# Side-chain swaps in a minibinder against the Vibrio cholerae protein VC_0850

The surface covered by the binder comprised strands, their neighbouring loops and a helix near the C-terminus of the target, the UPF0125 protein VC_0850 from Vibrio cholerae serotype O1. All structures and binding outcomes described here were produced by computation, and none was measured.

Target sequence: MSSEMIHVEVVYALPHEQRVLKLVVEQSATVEEIIRTSGILQMYPEIDLTVNKVGIFSRNVKLDARVRDKDRIEIYRPLLADPKEIRRKRAEQAKAAANQS

Starting design, a minibinder of 94 residues: SEEEIYEKMFELLEKYAGVDVDNVDMNMIKLGMMPEEVKKFVEKRGARGKITLILHFDGREFAAVYLINENTGEEEYALFEYDDKKDSWKILYQ

Predicted starting complex, target first:
Amino acid sequence: MSSEMIHVEVVYALPHEQRVLKLVVEQSATVEEIIRTSGILQMYPEIDLTVNKVGIFSRNVKLDARVRDKDRIEIYRPLLADPKEIRRKRAEQAKAAANQS
Amino acid sequence: SEEEIYEKMFELLEKYAGVDVDNVDMNMIKLGMMPEEVKKFVEKRGARGKITLILHFDGREFAAVYLINENTGEEEYALFEYDDKKDSWKILYQ
Repeated sequence: MSSEMIHVEVVYALPHEQRVLKLVVEQSATVEEIIRTSGILQMYPEIDLTVNKVGIFSRNVKLDARVRDKDRIEIYRPLLADPKEIRRKRAEQAKAAANQS
Repeated sequence: SEEEIYEKMFELLEKYAGVDVDNVDMNMIKLGMMPEEVKKFVEKRGARGKITLILHFDGREFAAVYLINENTGEEEYALFEYDDKKDSWKILYQ
């Protein structure tokens, strides 16, 4: 069918620097195809699309999803620790410290 | 450490936003994207944002920011909730 070109962005959400890559793709391109075409995986080899969540304007999307013109695909860093486990670990440490005093 | 920062952010979310930390879905937490309005608040305060945590919980959206005040060097936290009706972020904690 006719291929209509759209302008999209890809960003890896780093805490100190968020480099936005702009590219033009066919309207039929999937999120995964856009990410791989953008060059961002070569810039940041630690990105693993089976681990890192992806989204468009803060909403999670699947890798086979289509995008709209001017969409920004966002690749998120995983949170290193589960909040429930952080609270549990801290409570255990506080108990251990109290017992040792 | 980053772990201590996250602990504080979740304590604030629990205390000031009513988030049930034990039931937060890890898939609804994102790191890195400071909303433009929040960024302007941080800059107006004379501070620099170091970590931004975005959380969706129970149909609500929150932003927790860890920042350094550039005038004092002090660590500061701010917490925001997105108000769909006003299309704006309101301050829950600063």

In each round, a script applied one or more swaps to the best design so far, termed the template, and the variant was compared with that template.

## 1. E3D+D25E+L53I

With E3D+D25E+L53I, predicted binding deteriorated relative to the starting design. The swaps shortened an acidic side chain in the binder's first helix, lengthened another in a loop and introduced β-branching in the second strand. Neither design could be placed reliably on the target, so contacts offered no explanation. The starting design remained the template.

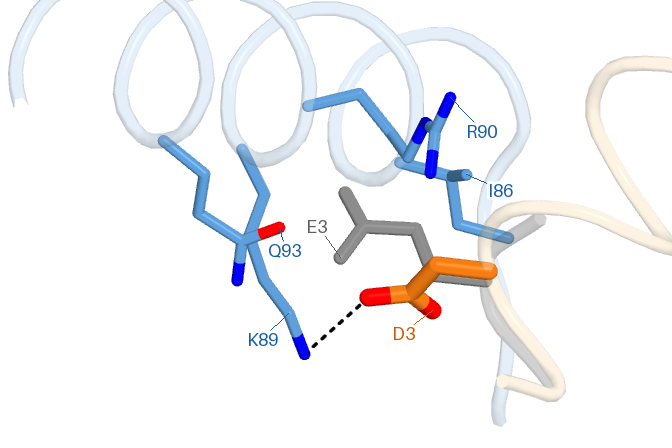
E3D is shown near target I86, K89 and R90, with the old binder laid onto the new pose, the old side chain in gray, the new one in orange and target residues in blue. Only one of the repeated predictions is pictured each time, with dashes for its possible hydrogen bonds; the text counts only contacts that most of the models share.

## 2. E61D

E61D was expected to weaken binding. It preserved a negative charge in the binder's third strand while shortening its reach by one methylene group. The binding mode remained uncertain, so no particular interaction could be blamed, and the swap was discarded.

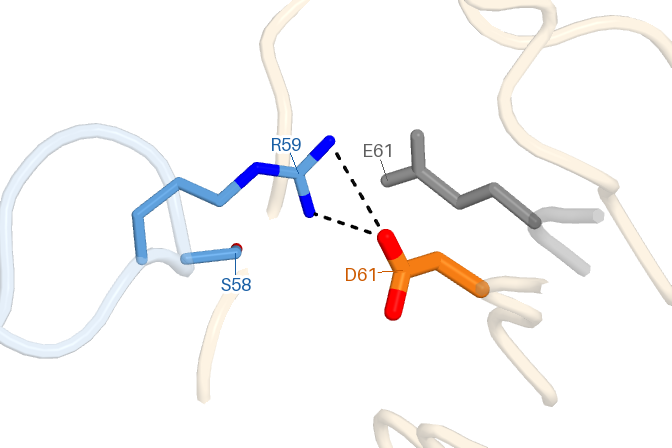
E61D is shown beside target S58 and R59.

## 3. M33Q+V65Q

When introduced into the binder, M33Q+V65Q impaired predicted binding. Both swaps replaced a hydrophobic side chain with a polar amide, one in a loop and one in the third strand. Without a dependable complex, an effect on the interface could not be distinguished from one on the binder's fold. Neither swap was kept.

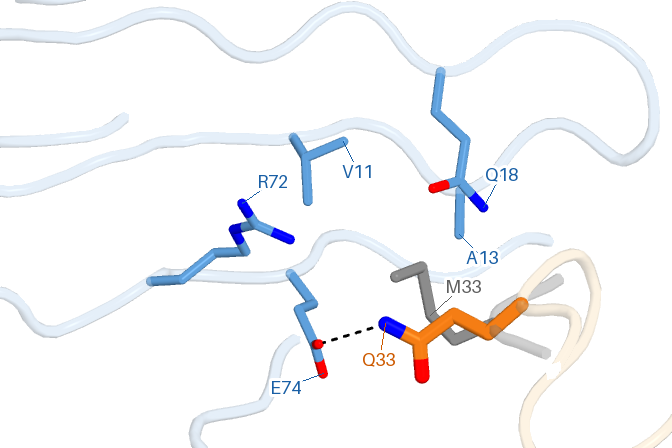
M33Q is shown with target V11, A13, Q18, R72 and E74.

## 4. E3D+D25E

For E3D+D25E, computed binding fell below that of the template. This pair had also been present in round 1 and was evidently unfavorable even without L53I. Again there were no trustworthy contacts to interpret, and the starting design was retained.

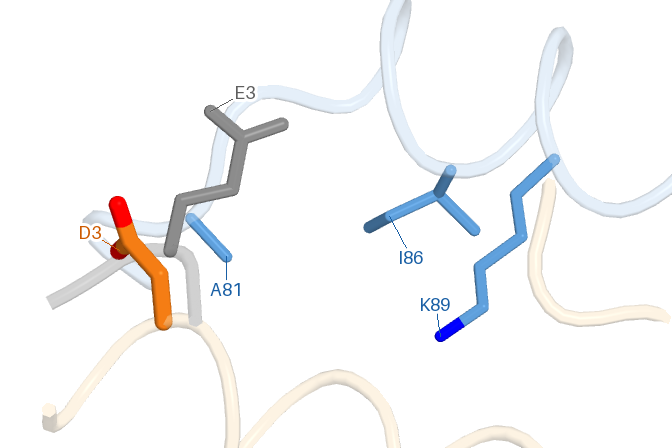
E3D is shown near target A81, I86 and K89.

## 5. V21I+K30P+G32S

V21I+K30P+G32S was expected to improve binding. For the first time, the binder adopted a well-defined position on the target. Binder P30 lay against target A13, P15 and Q18, binder S32 formed a hydrogen bond to the same Q18, and binder I21 grazed target R87.

Proline restricts the backbone and presents a compact nonpolar ring, which plausibly suited this uncharged patch better than a flexible, charged lysine. The three loop swaps arrived together, however, so none could be credited alone. All three entered the template.

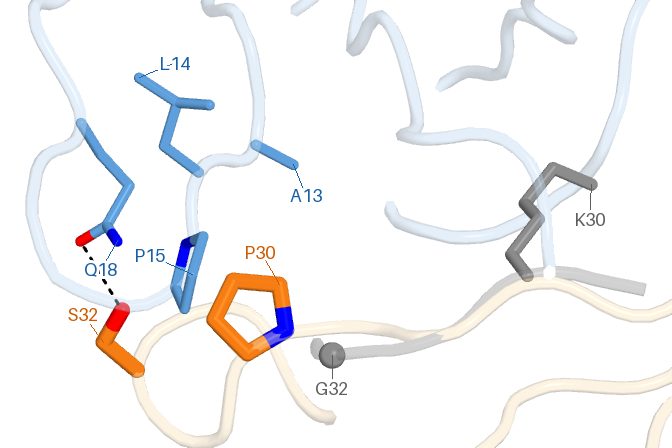
K30P and G32S are shown with target A13, L14, P15 and Q18, with the old binder laid onto the new pose.

## 6. K85E

Introduced into the new template, K85E slightly improved predicted binding. This binder loop position made no persistent contact with the target as either lysine or glutamate, so direct interactions did not explain the gain. The charge reversal may have offered a weak, long-range attraction to a surface rich in arginine and lysine. The swap was carried forward.

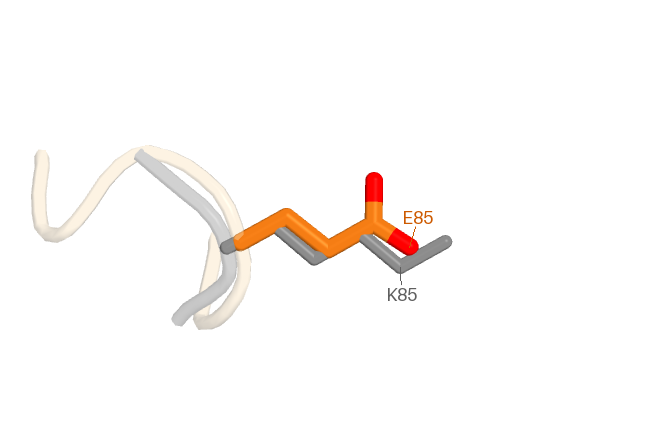
K85E is shown with the old binder laid onto the new pose and no target residue near enough to be drawn.

## 7. E3L+M33E+H56A

With E3L+M33E+H56A, modelled binding deteriorated sharply relative to the template. Beforehand, binder E3 had brushed target I86 and K89, binder M33 had rested on target A13 and E74, and binder H56 had lain against target R59. Afterwards, the binder could no longer be positioned with confidence.

A glutamate at binder position 33 would have brought a negative charge close to target E74, making repulsion a plausible contributor, although the other swaps might also have mattered. The variant was set aside.

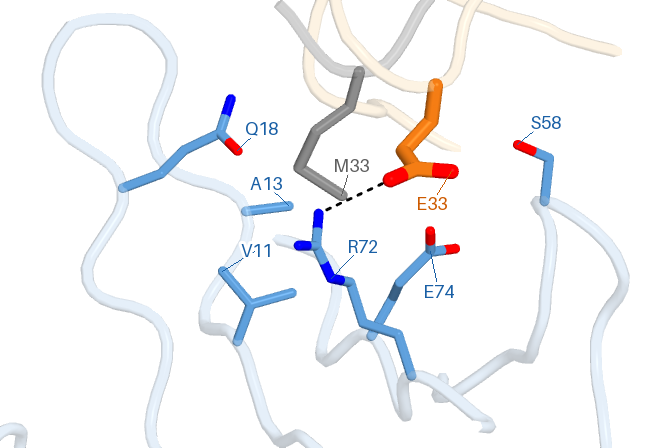
M33E is shown among target V11, A13, Q18, S58, R72 and E74.

## 8. D22E+H56E

D22E+H56E was expected to strengthen binding greatly. Binder D22 had only skimmed target K84, whereas E22 packed against it and formed a salt bridge with target R87. The extra methylene presumably brought the carboxylate within reach of that arginine. In the binder's second strand, H56E exchanged packing against target R59 for packing against target N60.

Elsewhere, binder E7, F10 and D25 gained packing with target R87, L79 and K53, respectively, while binder D25 and N27 lost hydrogen bonds to target N60. The benefit may therefore have involved a wider adjustment of the interface, and it could not be divided between the swaps. Both joined the template.

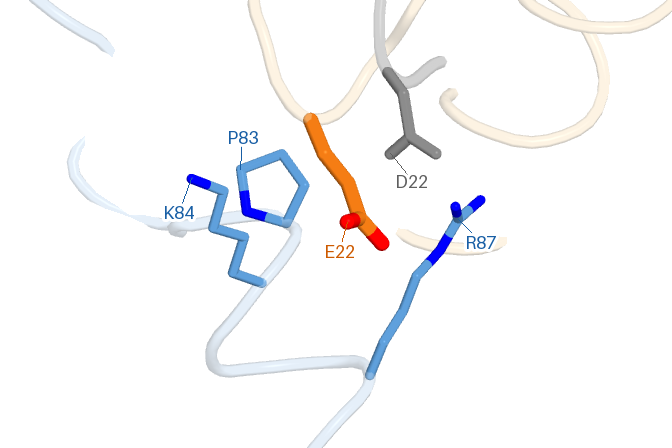
D22E is shown beside target P83, K84 and R87.

## 9. S32E

When placed in this binder, S32E impaired predicted binding. In the template, binder S32 now made only marginal contact with target Q18, and glutamate did the same, so the local contacts did not explain the result. Farther away, binder E3 lost its salt bridge to target K89 and binder E7 lost packing with target R87 and R90. These losses may have outweighed new contacts made by binder E22 and M28. Serine was retained.

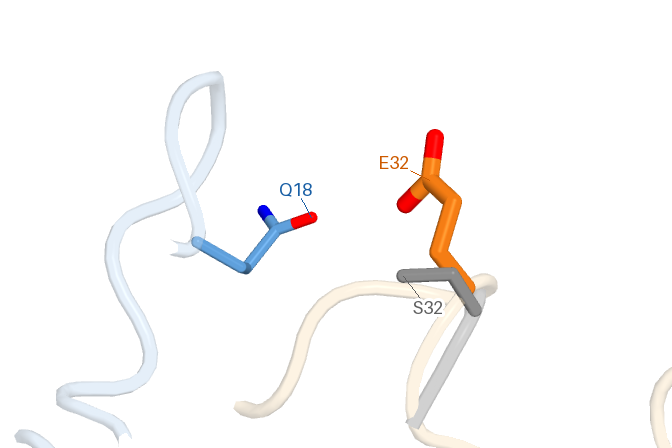
S32E is shown next to target Q18.

## 10. P35Y+I54T+E61W

For P35Y+I54T+E61W, computed binding was far poorer than for the template. Binder loop residue P35 had rested on target S58, whereas the larger tyrosine met target F57. Binder I54, in the second strand, had packed against target S58 and Y76, but the smaller, polar threonine kept only a faint contact with that serine.

Binder W61 lay against target R59 and N60 but lacked the hydrogen bonds that glutamate had made to the latter, including its backbone. Added aromatic bulk apparently did not compensate for lost polar and nonpolar contacts, though no single swap was isolated. The template was unchanged.

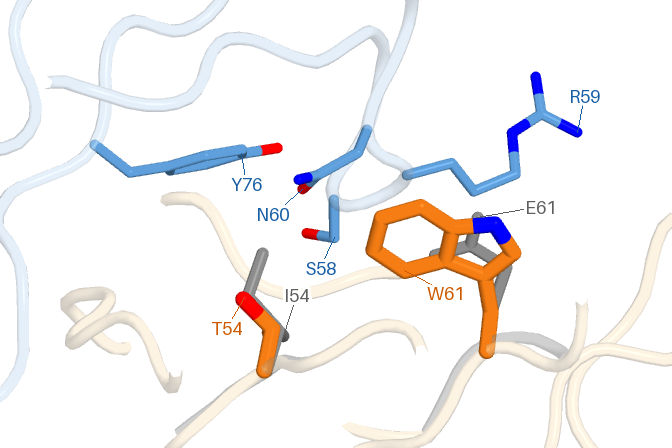
E61W and I54T are shown with target S58, R59, N60 and Y76.

## 11. E22D+M33D+E56A

E22D+M33D+E56A was expected to weaken binding severely. No reliable arrangement of the complex remained. The swaps shortened the binder side chain that had bridged to target R87 and truncated the one that had touched target N60. They also removed binder M33, which had packed against target V11, A13 and E74 and made a backbone hydrogen bond to target S58.

A short, charged aspartate was probably a poor match for that partly nonpolar, partly acidic site, although its share of the loss was unknown. None of the swaps was adopted.

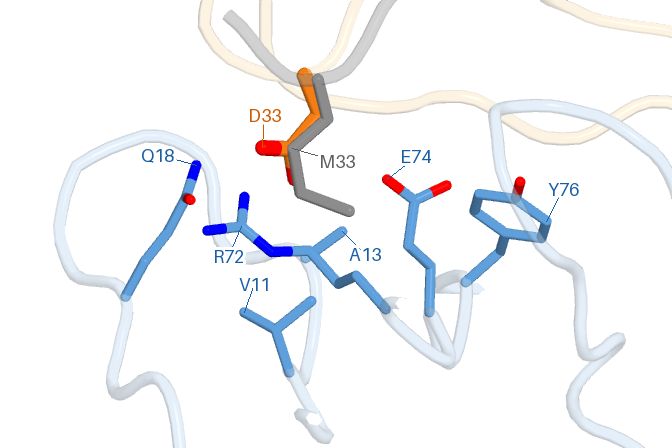
M33D is shown among target V11, A13, Q18, R72, E74 and Y76.

## 12. F10W+M28D+E61L

When introduced together, F10W+M28D+E61L greatly impaired modelled binding. Binder F10, in the first helix, had covered a hydrophobic patch formed by target L79, P83 and I86, of which the bulkier tryptophan retained only the proline. Binder M28, in the first strand, had paired its backbone with that of target R77 and packed against target R77 and L79. Aspartate exchanged these interactions for a salt bridge to the arginine.

Binder L61 still touched target R59, but its hydrocarbon side chain could not hydrogen-bond to target N60. The new ion pair seemed insufficient to offset the combined losses, and the variant was discarded.

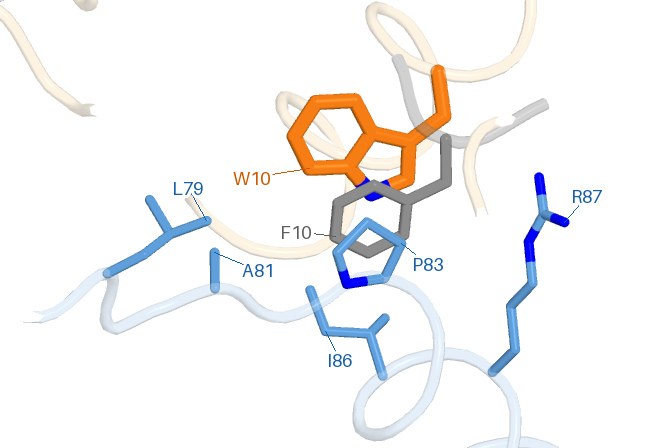
F10W is shown with target L79, A81, P83, I86 and R87.

## 13. E3L

With E3L alone, predicted binding declined relative to the template. Binder E3 had packed against target I86 and formed a salt bridge with target K89. Leucine contacted target I86, K89 and R90 but could not complement the charge of the basic residues. Binder E22 also switched its salt bridge from target R87 to K84. Charge pairing thus appeared more valuable here than added nonpolar contact, and glutamate was kept.

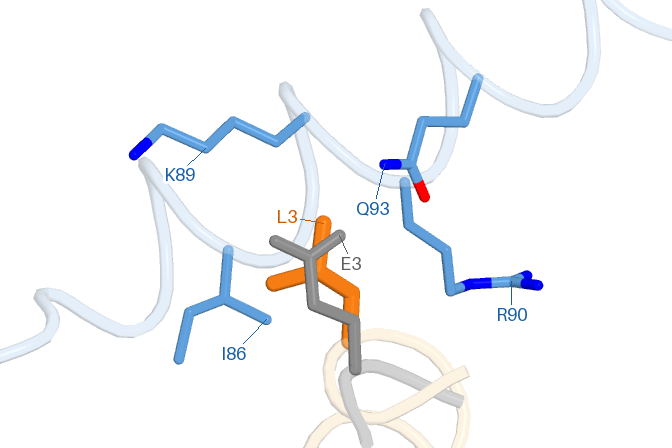
E3L is shown near target I86, K89, R90 and Q93.

## 14. I21L

I21L was expected to weaken binding. Binder I21 had packed against target P83, whereas its isomer made only glancing contacts with target P83, K84 and R87. Binder E3 lost its salt bridge to target K89, and binder E7 shifted its own from target R87 to R90. The altered branching may have changed how the binder sat against the target helix. The swap was not retained.

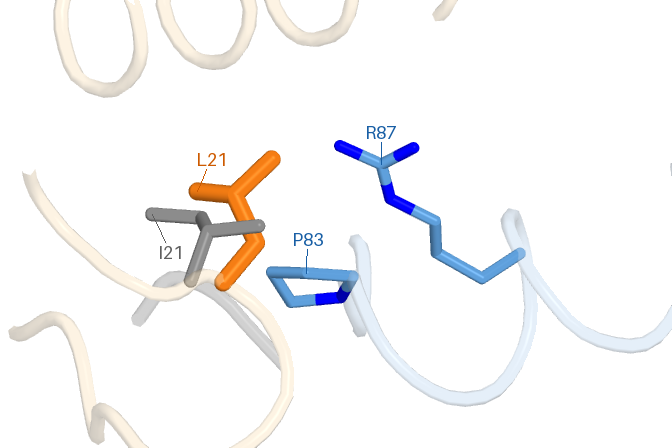
I21L is shown beside target P83 and R87.

## The resulting design and the preferences of the target

The best design was the template established in round 8, which carried V21I+D22E+K30P+G32S+H56E+K85E. It was predicted to bind far better than the starting design, through a confidently modelled interface.

Final sequence: SEEEIYEKMFELLEKYAGVDIENVDMNMIPLSMMPEEVKKFVEKRGARGKITLILEFDGREFAAVYLINENTGEEEYALFEYDDEKDSWKILYQ

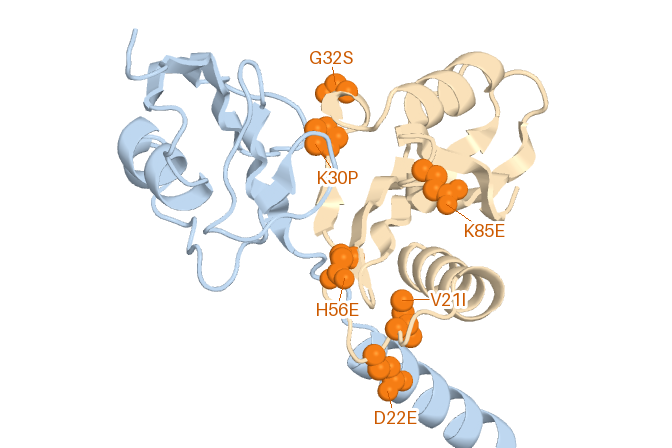
The whole final complex is shown with the target in pale blue, the binder in pale orange and the side chains that differ from the start as orange spheres.

Along the target's basic helix, the predictions favored glutamates: binder E3 paired with target K89, and binder E7, E14 and E22 with target R87. These accompanied a hydrophobic centre, with binder F10 on target L79, P83 and I86 and the β-branched binder I21 on the same proline. Binder M26 and M28 added packing and backbone pairing with target L79 and R77, while binder D25 formed a salt bridge with target K53.

Across the target's strands and loops, the favored design placed binder P30 against target A13, P15 and Q18, with a small serine at binder position 32. It set the flexible, nonpolar binder M33 on target V11, A13 and E74, and binder I54 on target S58 and Y76. Target R59 and N60 were met by polar partners, namely binder E56, E61, Y82 and D84.

Single swaps argued against leucine at binder positions 3 and 21, glutamate at 32 and, in the starting design, aspartate at 61. Combined swaps argued less specifically against polar or acidic replacements at binder positions 28, 33 and 54, larger aromatics at 10 and 35, and hydrophobic residues at 61. Overall, the predictions favored a binder that fitted the target's nonpolar patches closely and offered acidic side chains long enough to reach the basic residues around them.